Researcher: The target is a DUF3244 domain-containing protein from Bacteroidaceae: MKPFLLGCLFALVCINAFGEEVNIELQKKEKEAGTRSLSFAPTATHDGNALYIYYEDYLLTNLQVTVKDLSGNTVYSNVIIVSYNQPYAFALNNVESGEYMLELSYENKSLYGYFYIIKH

The starting nanobody is: EVQLQASGGGLVQAGGSLRLSCAASGRTDNIIAMAWFRQAPGKEREFVTAIDLRVGRTSYTDSVKGRFTISRDNAKNTVYLEMNSLKPEDTAVYYCATVVQEDDDGGGDSYSKIYWGQGTQVTVSS

Here is the predicted structure of the unmutated complex.
């Protein structure tokens, strides 16, 4: 089972290097039986200071971006339009070091993933 | 099916302005957003700006922020791109696009699809 350690599925295992983008593993919130999507899903990374939302098709509209701490408090919320060659970037302001959850909602889909921020 | 007609391109000197328009016709009741993309010679097509027609939210690529403005008319089936302070690097074929929400044929799902208009050439001379 050696690939599991390289997956970085848990926040404490994925400590990002200074200035490098680290993938945020996104999962569907619910398994939707009979639902099929032909469009690309957005992806996300962070560099310890900012988050970057990517979309590999031409345009994704009305993308709800939410970041919560582990107590459930919202520390960032916005609704954005993202395209394949213009990733959306934002910084988390006024937050402590710790684990956070990114949530992306669009159309009838929701994705979530955890990441860790280290403030200096 | 939605059809798009873009117009308003041309030749302009650096620092000048142009206004592009894009009119949607045919089936327009499922349009949820309209956008402008551009393609310079030898480069990939790139995002310029979009407007979500349901709520009016806009987005711009960084290189055009503060210079370009997307807007729509009252009918919501025509969008404009007002381009000010034009630079030679803005030279490209500009494409209008629409994002529509469609149902699939038998799955019961809906999904977004992009439709493209013909390009209109914008040339900015130094």
């Amino acid at each position: 089972m050696k690939p599991f350690l390289l997956g970085c599925l848990f926040a404490l295992v994925c400590i990002n290097a200074f200035g490098e983008e680290v993938n945020i593993e996104l999962q569907k919130k619910e398994k939707e039986a009979g639902t099929r999507s032909l469009s690309f899903a957005p992806t996300a990374t962070h560099d310890g200071n900012a988050l970057y939302i990517y979309y590999e098709d031409y345009l994704l509209t009305n993308l709800q971006v939410t970041v919560k701490d582990l107590s459930g408090n919202t520390v960032y919320s916005n609704v954005i339009i993202v395209s394949y060659n213009q990733p959306y970037a934002f910084a988390l302001n006024n937050v402590e070091s710790g684990e956070y959850m990114l949530e992306l909602s669009y159309e009838n889909k929701s994705l979530y993933g955890y990441f860790y921020i280290i403030k200096h | 099916e939605v059809q798009l007609q873009a117009s308003g391109g041309g030749l302009v000197q650096a620092g000048g302005s142009l206004r592009l328009s894009c009119a949607a016709s045919g089936r327009t009741d499922n349009i949820i957003a309209m956008a402008w993309f551009r393609q310079a010679p030898g480069k990939e097509r790139e995002f310029v700006t979009a407007i979500d027609l349901r709520v009016g939210r806009t987005s711009y690529t960084d290189s055009v922020k503060g210079r370009f403005t997307i807007s729509r008319d009252n009918a919501k089936n025509t969008v404009y791109l007002e381009m000010n302070s034009l630079k030679p690097e803005d030279t490209a074929v500009y494409y209008c696009a629409t994002v529509v929400q469609e149902d699939d044929d038998g799955g019961g799902d809906s999904y977004s699809k992009i439709y493209w208009g013909q390009g209109t050439q914008v040339t900015v001379s130094s």

Modeller: Every structure and binding outcome here comes from computation, and nothing is measured.

Researcher: Numbering sequentially along each chain, the first trial is A50→E in the binder's CDR2. The alanine sits against the target's L59 and I81. What happens?

Modeller: It ranks lower than the starting design, which remains the running best. The prediction finds no reliable placement for the variant. A charged carboxylate is probably hard to accommodate beside two hydrocarbon side chains, and glutamate also needs more room.

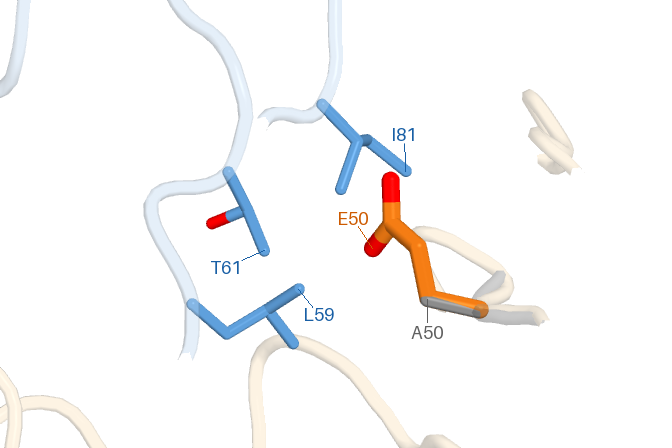
A50→E laid onto the earlier design's pose near target L59, T61 and I81, with the old side chain gray, the new one orange and target residues blue. Throughout, dashed lines are the polar contacts of just the one model drawn; the description keeps to bonds found in a majority of the models.

Researcher: Next come I51→V and R57→L together, both in CDR2. I51 only grazes target I81, while R57 lies against target V79 and hydrogen-bonds to its backbone.

Modeller: The pair gives a large predicted gain and becomes the running best. V51 has no consistent contact with the target. L57 gives up the hydrogen bond but rests on target V79, I80 and I81. Leucine plausibly suits that nonpolar stretch better than arginine, though the trial cannot separate the two mutations.

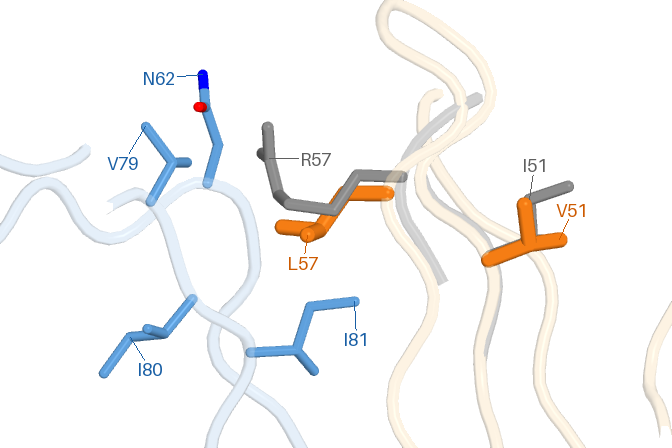
R57→L and I51→V, with target N62, V79, I80 and I81.

Researcher: What about A50→T, where the binder's alanine meets target L59 and I81?

Modeller: That is a predicted loss, so alanine stays. Threonine touches the same two residues. Elsewhere, binder E46 adds a backbone hydrogen bond to target Y84, and binder D104 settles against target T35. The contacts do not explain the loss, but a branched side chain with a hydroxyl may fit poorly in a snug, nonpolar spot.

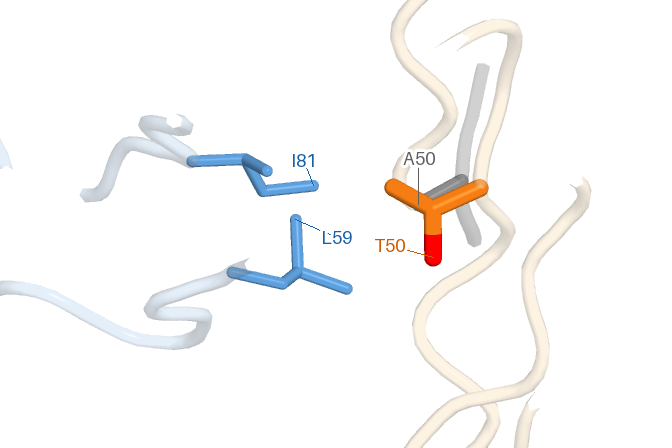
A50→T, with target L59 and I81.

Researcher: And T58→R in CDR2? The threonine just brushes target I81.

Modeller: The ranking is essentially unchanged, and the running best keeps threonine. Arginine makes the same marginal contact, suggesting that this side chain contributes little. A salt bridge appears between binder D104 and target R36, without an evident benefit.

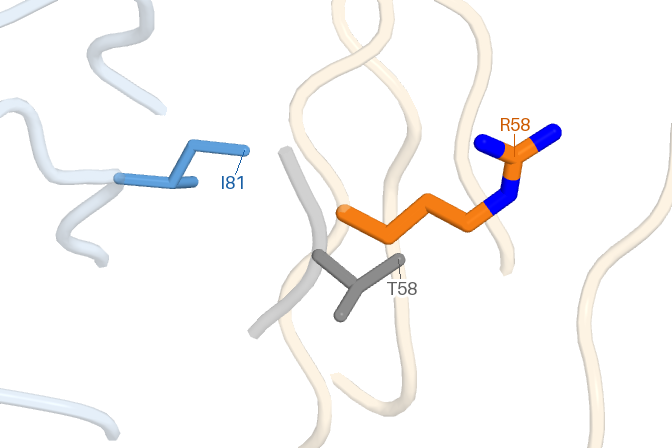
T58→R, with target I81.

Researcher: Also in CDR2, D52→Q replaces an aspartate in light contact with target T61, N62 and I81.

Modeller: It ranks far lower and is dropped. Glutamine hydrogen-bonds to target N62, but V99 in the binder's CDR3 loses its contact with target L59. The longer side chain may disturb how the neighbouring loops sit, or the negative charge may matter. Even a residue with faint contacts can be hard to replace.

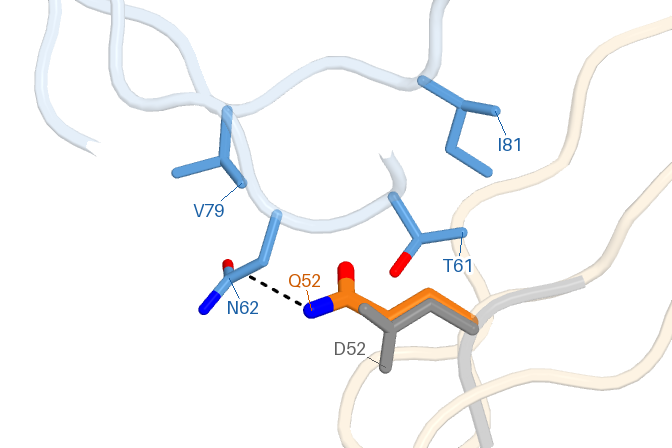
D52→Q, with target T61, N62, V79 and I81.

Researcher: In CDR3, D104 only skims target T35. How does D104→Q fare?

Modeller: There is no appreciable predicted change, so aspartate stays. Glutamine makes a similarly faint contact, now with target R36. This peripheral position appears not to depend on its charge.

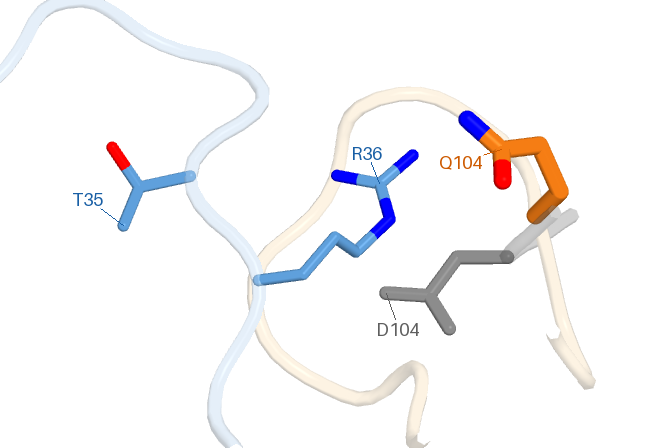
D104→Q, with target T35 and R36.

Researcher: Then A50→I puts a larger hydrocarbon in place of the binder's alanine, beside target L59 and I81.

Modeller: The predicted loss is large, and the mutation is discarded. No dependable bound arrangement emerges. Since isoleucine is nonpolar, polarity alone cannot account for the results at this position. Limited space would fit glutamate, threonine and isoleucine alike.

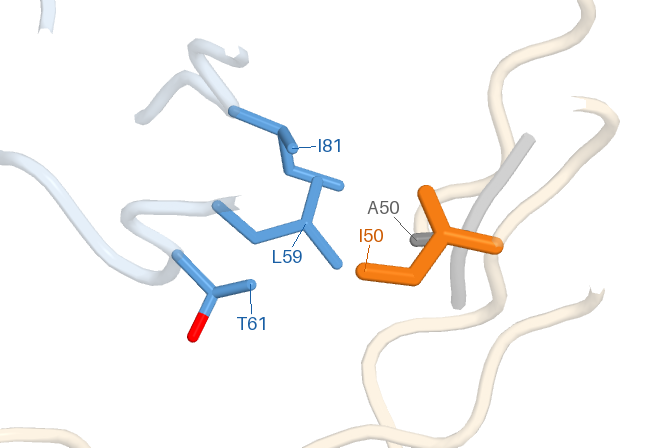
A50→I, with target L59, T61 and I81.

Researcher: The next trial combines L57→D in CDR2 with S110→G in CDR3. The leucine covers target V79, I80 and I81, and the serine hydrogen-bonds to target N108.

Modeller: Together they rank far below the running best, and neither is kept. The binder's position on the target becomes uncertain. Aspartate would bring a charge to a hydrophobic patch, while glycine removes a hydroxyl and may loosen the loop. Either or both could be responsible.

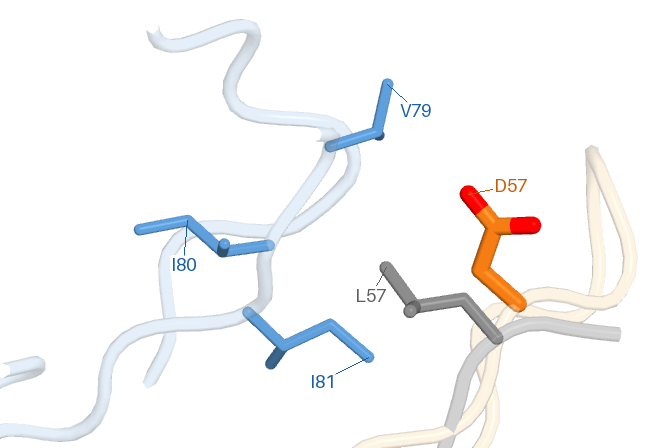
L57→D, with target V79, I80 and I81.

Researcher: What does S110→F do alone, replacing the binder serine that hydrogen-bonds to target N108?

Modeller: It ranks about level, and serine is retained. Phenylalanine leans on target N108 and makes a backbone hydrogen bond to target K109. The serine hydroxyl therefore seems replaceable, perhaps because the new contacts compensate. That does not establish whether glycine is tolerated.

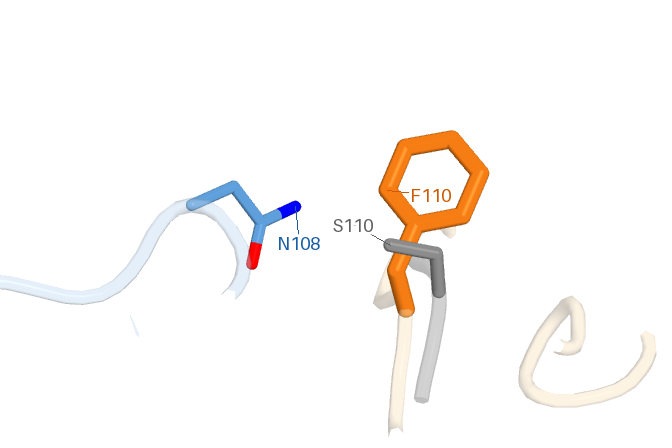
S110→F, with target N108.

Researcher: How about L57→W, where the binder's leucine spans target V79, I80 and I81?

Modeller: A large predicted loss follows, so leucine remains. Of those three residues, tryptophan keeps only V79. Binder S110 gains a backbone hydrogen bond to target K109, and binder I114 meets target Y58, but these do not make up the difference. The broad, rigid ring probably cannot settle onto the patch as an aliphatic side chain does.

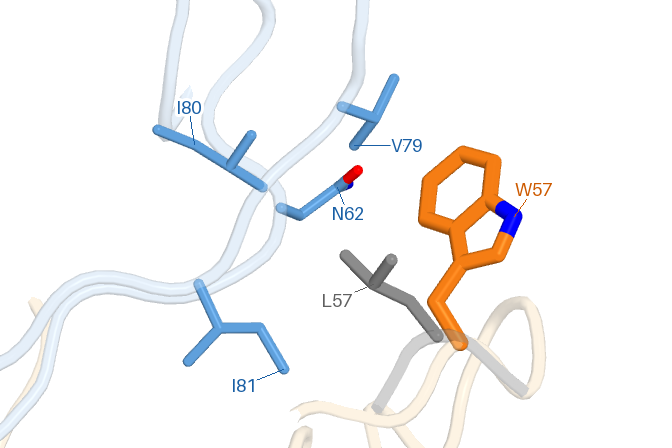
L57→W, with target N62, V79, I80 and I81.

Researcher: Now take S59→L in the binder's CDR2. The serine rests against target I81.

Modeller: The prediction hardly moves, and leucine is not adopted. It keeps the contact with target I81 and extends to target Q86, while binder D52 gains a hydrogen bond to the backbone of target N62. There seems to be room for a longer side chain, but extra hydrocarbon brings no clear advantage.

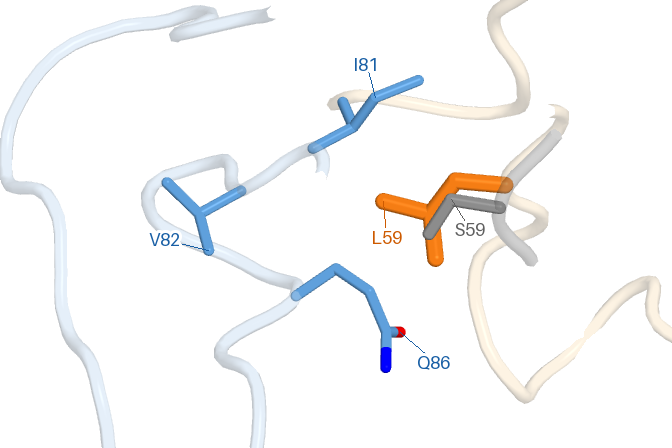
S59→L, with target I81, V82 and Q86.

Researcher: And S59→Q, starting from that same serine against target I81?

Modeller: This one ranks higher and becomes the running best. Glutamine contacts target I81 and Q86, and binder D52 again bonds to the backbone of target N62. Leucine has those contacts too, so they do not explain the difference. Possibly glutamine's methylenes suit I81 while its amide is more comfortable near polar Q86 and water.

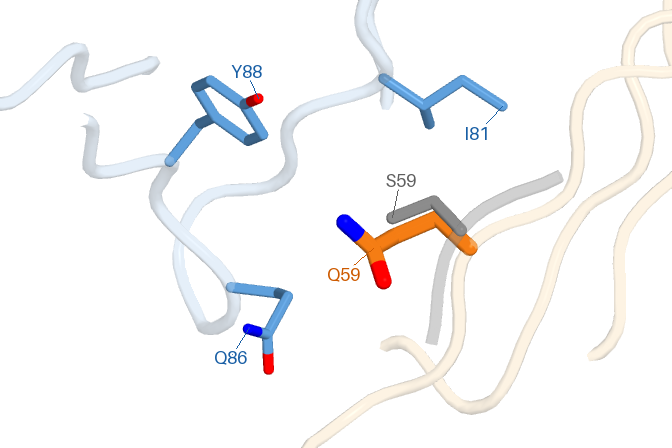
S59→Q, with target I81, Q86 and Y88.

Researcher: In this running best, binder A50 lies against target L59. What comes of A50→F?

Modeller: It ranks much lower, and alanine is kept. The complex cannot be modelled with confidence. An aromatic ring is likely too bulky here, consistent with every larger residue tried at this position being a predicted loss.

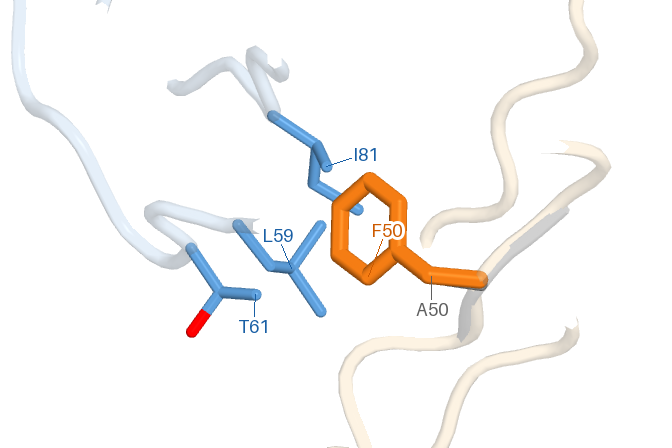
A50→F laid onto the earlier design's pose, with target L59, T61 and I81.

Researcher: Consider Y111→L with I114→T, both in CDR3. Y111 has no persistent target contact, and I114 only grazes target Y58.

Modeller: The result is a large predicted loss, and both are left behind. Neither new residue holds a contact with the target. The binder shifts, and its framework D62 loses both backbone and side-chain hydrogen bonds to target Q86. The original residues may support the shape of CDR3, although their individual roles are unresolved.

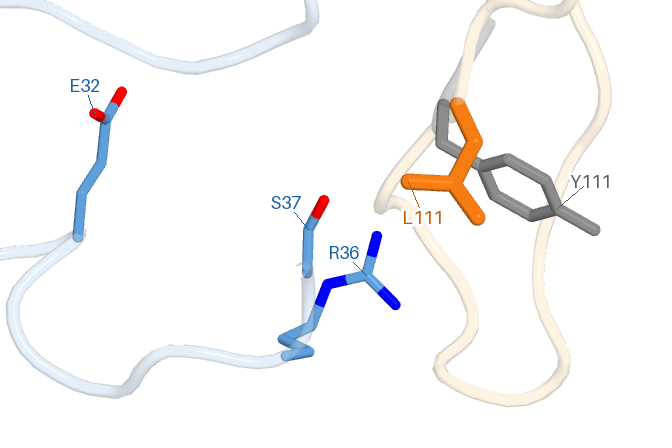
Y111→L, with target E32, R36 and S37.

Researcher: What about L57→V? The binder's leucine again starts out across target V79, I80 and I81.

Modeller: Valine brings a predicted gain and enters the running best. It contacts only target I81, but binder V55 now rests on target V79. Binder D52 adds a hydrogen bond to target N62, and binder S112 adds a backbone one to target E107, while binder R54 loses its contact with target N62. A compact hydrophobic residue may let CDR2 settle more favorably, sharing the patch with its neighbour.

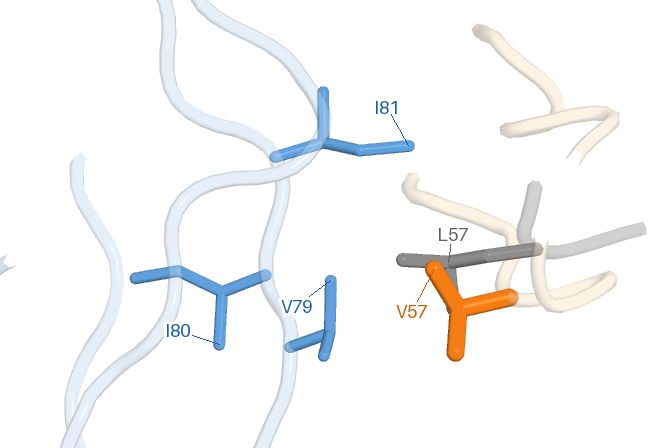
L57→V, with target V79, I80 and I81.

Researcher: Which design is best overall?

Modeller: The one carrying I51→V, R57→V and S59→Q relative to the start. It ranks far higher than the starting design, and its interface is predicted with confidence.

Its sequence is: EVQLQASGGGLVQAGGSLRLSCAASGRTDNIIAMAWFRQAPGKEREFVTAVDLRVGVTQYTDSVKGRFTISRDNAKNTVYLEMNSLKPEDTAVYYCATVVQEDDDGGGDSYSKIYWGQGTQVTVSS

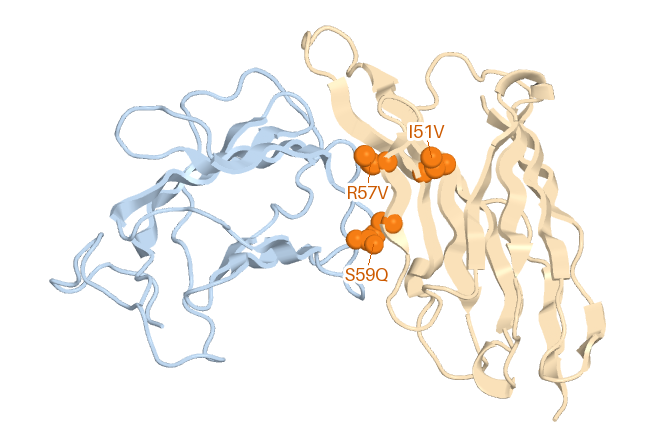
The whole final complex, with the target pale blue, the binder pale orange and side chains that differ from the start as orange spheres.

Researcher: So what does this target want from a binder?

Modeller: The predictions favor close-fitting nonpolar contacts around target Y58, L59, V79 and I81, bordered by hydrogen bonds. Binder F37, R45 and W116 meet target Y58, while binder F37, F47 and V99 cover target L59. The backbones of binder R45 and F47 bond to target Y84 and N85. Binder T61 and D62 bond to target Q86, and binder S112 to target E107. These positions are not varied, so their importance is inferred from the modelled structure.

Among the binder positions varied, the predictions favor alanine at 50, a compact aliphatic residue such as valine at 57, and glutamine at 59, all against target I81. They also favor keeping aspartate at 52, beside target N62. Binder positions 58, 104 and 110 each tolerate the single mutation tried there.

They disfavor the larger side chains tried at 50, glutamine at 52, tryptophan at 57, and the pairs L57→D with S110→G and Y111→L with I114→T. Around this hydrophobic patch, a side chain of fitting size appears to matter more than one that reaches more of the target.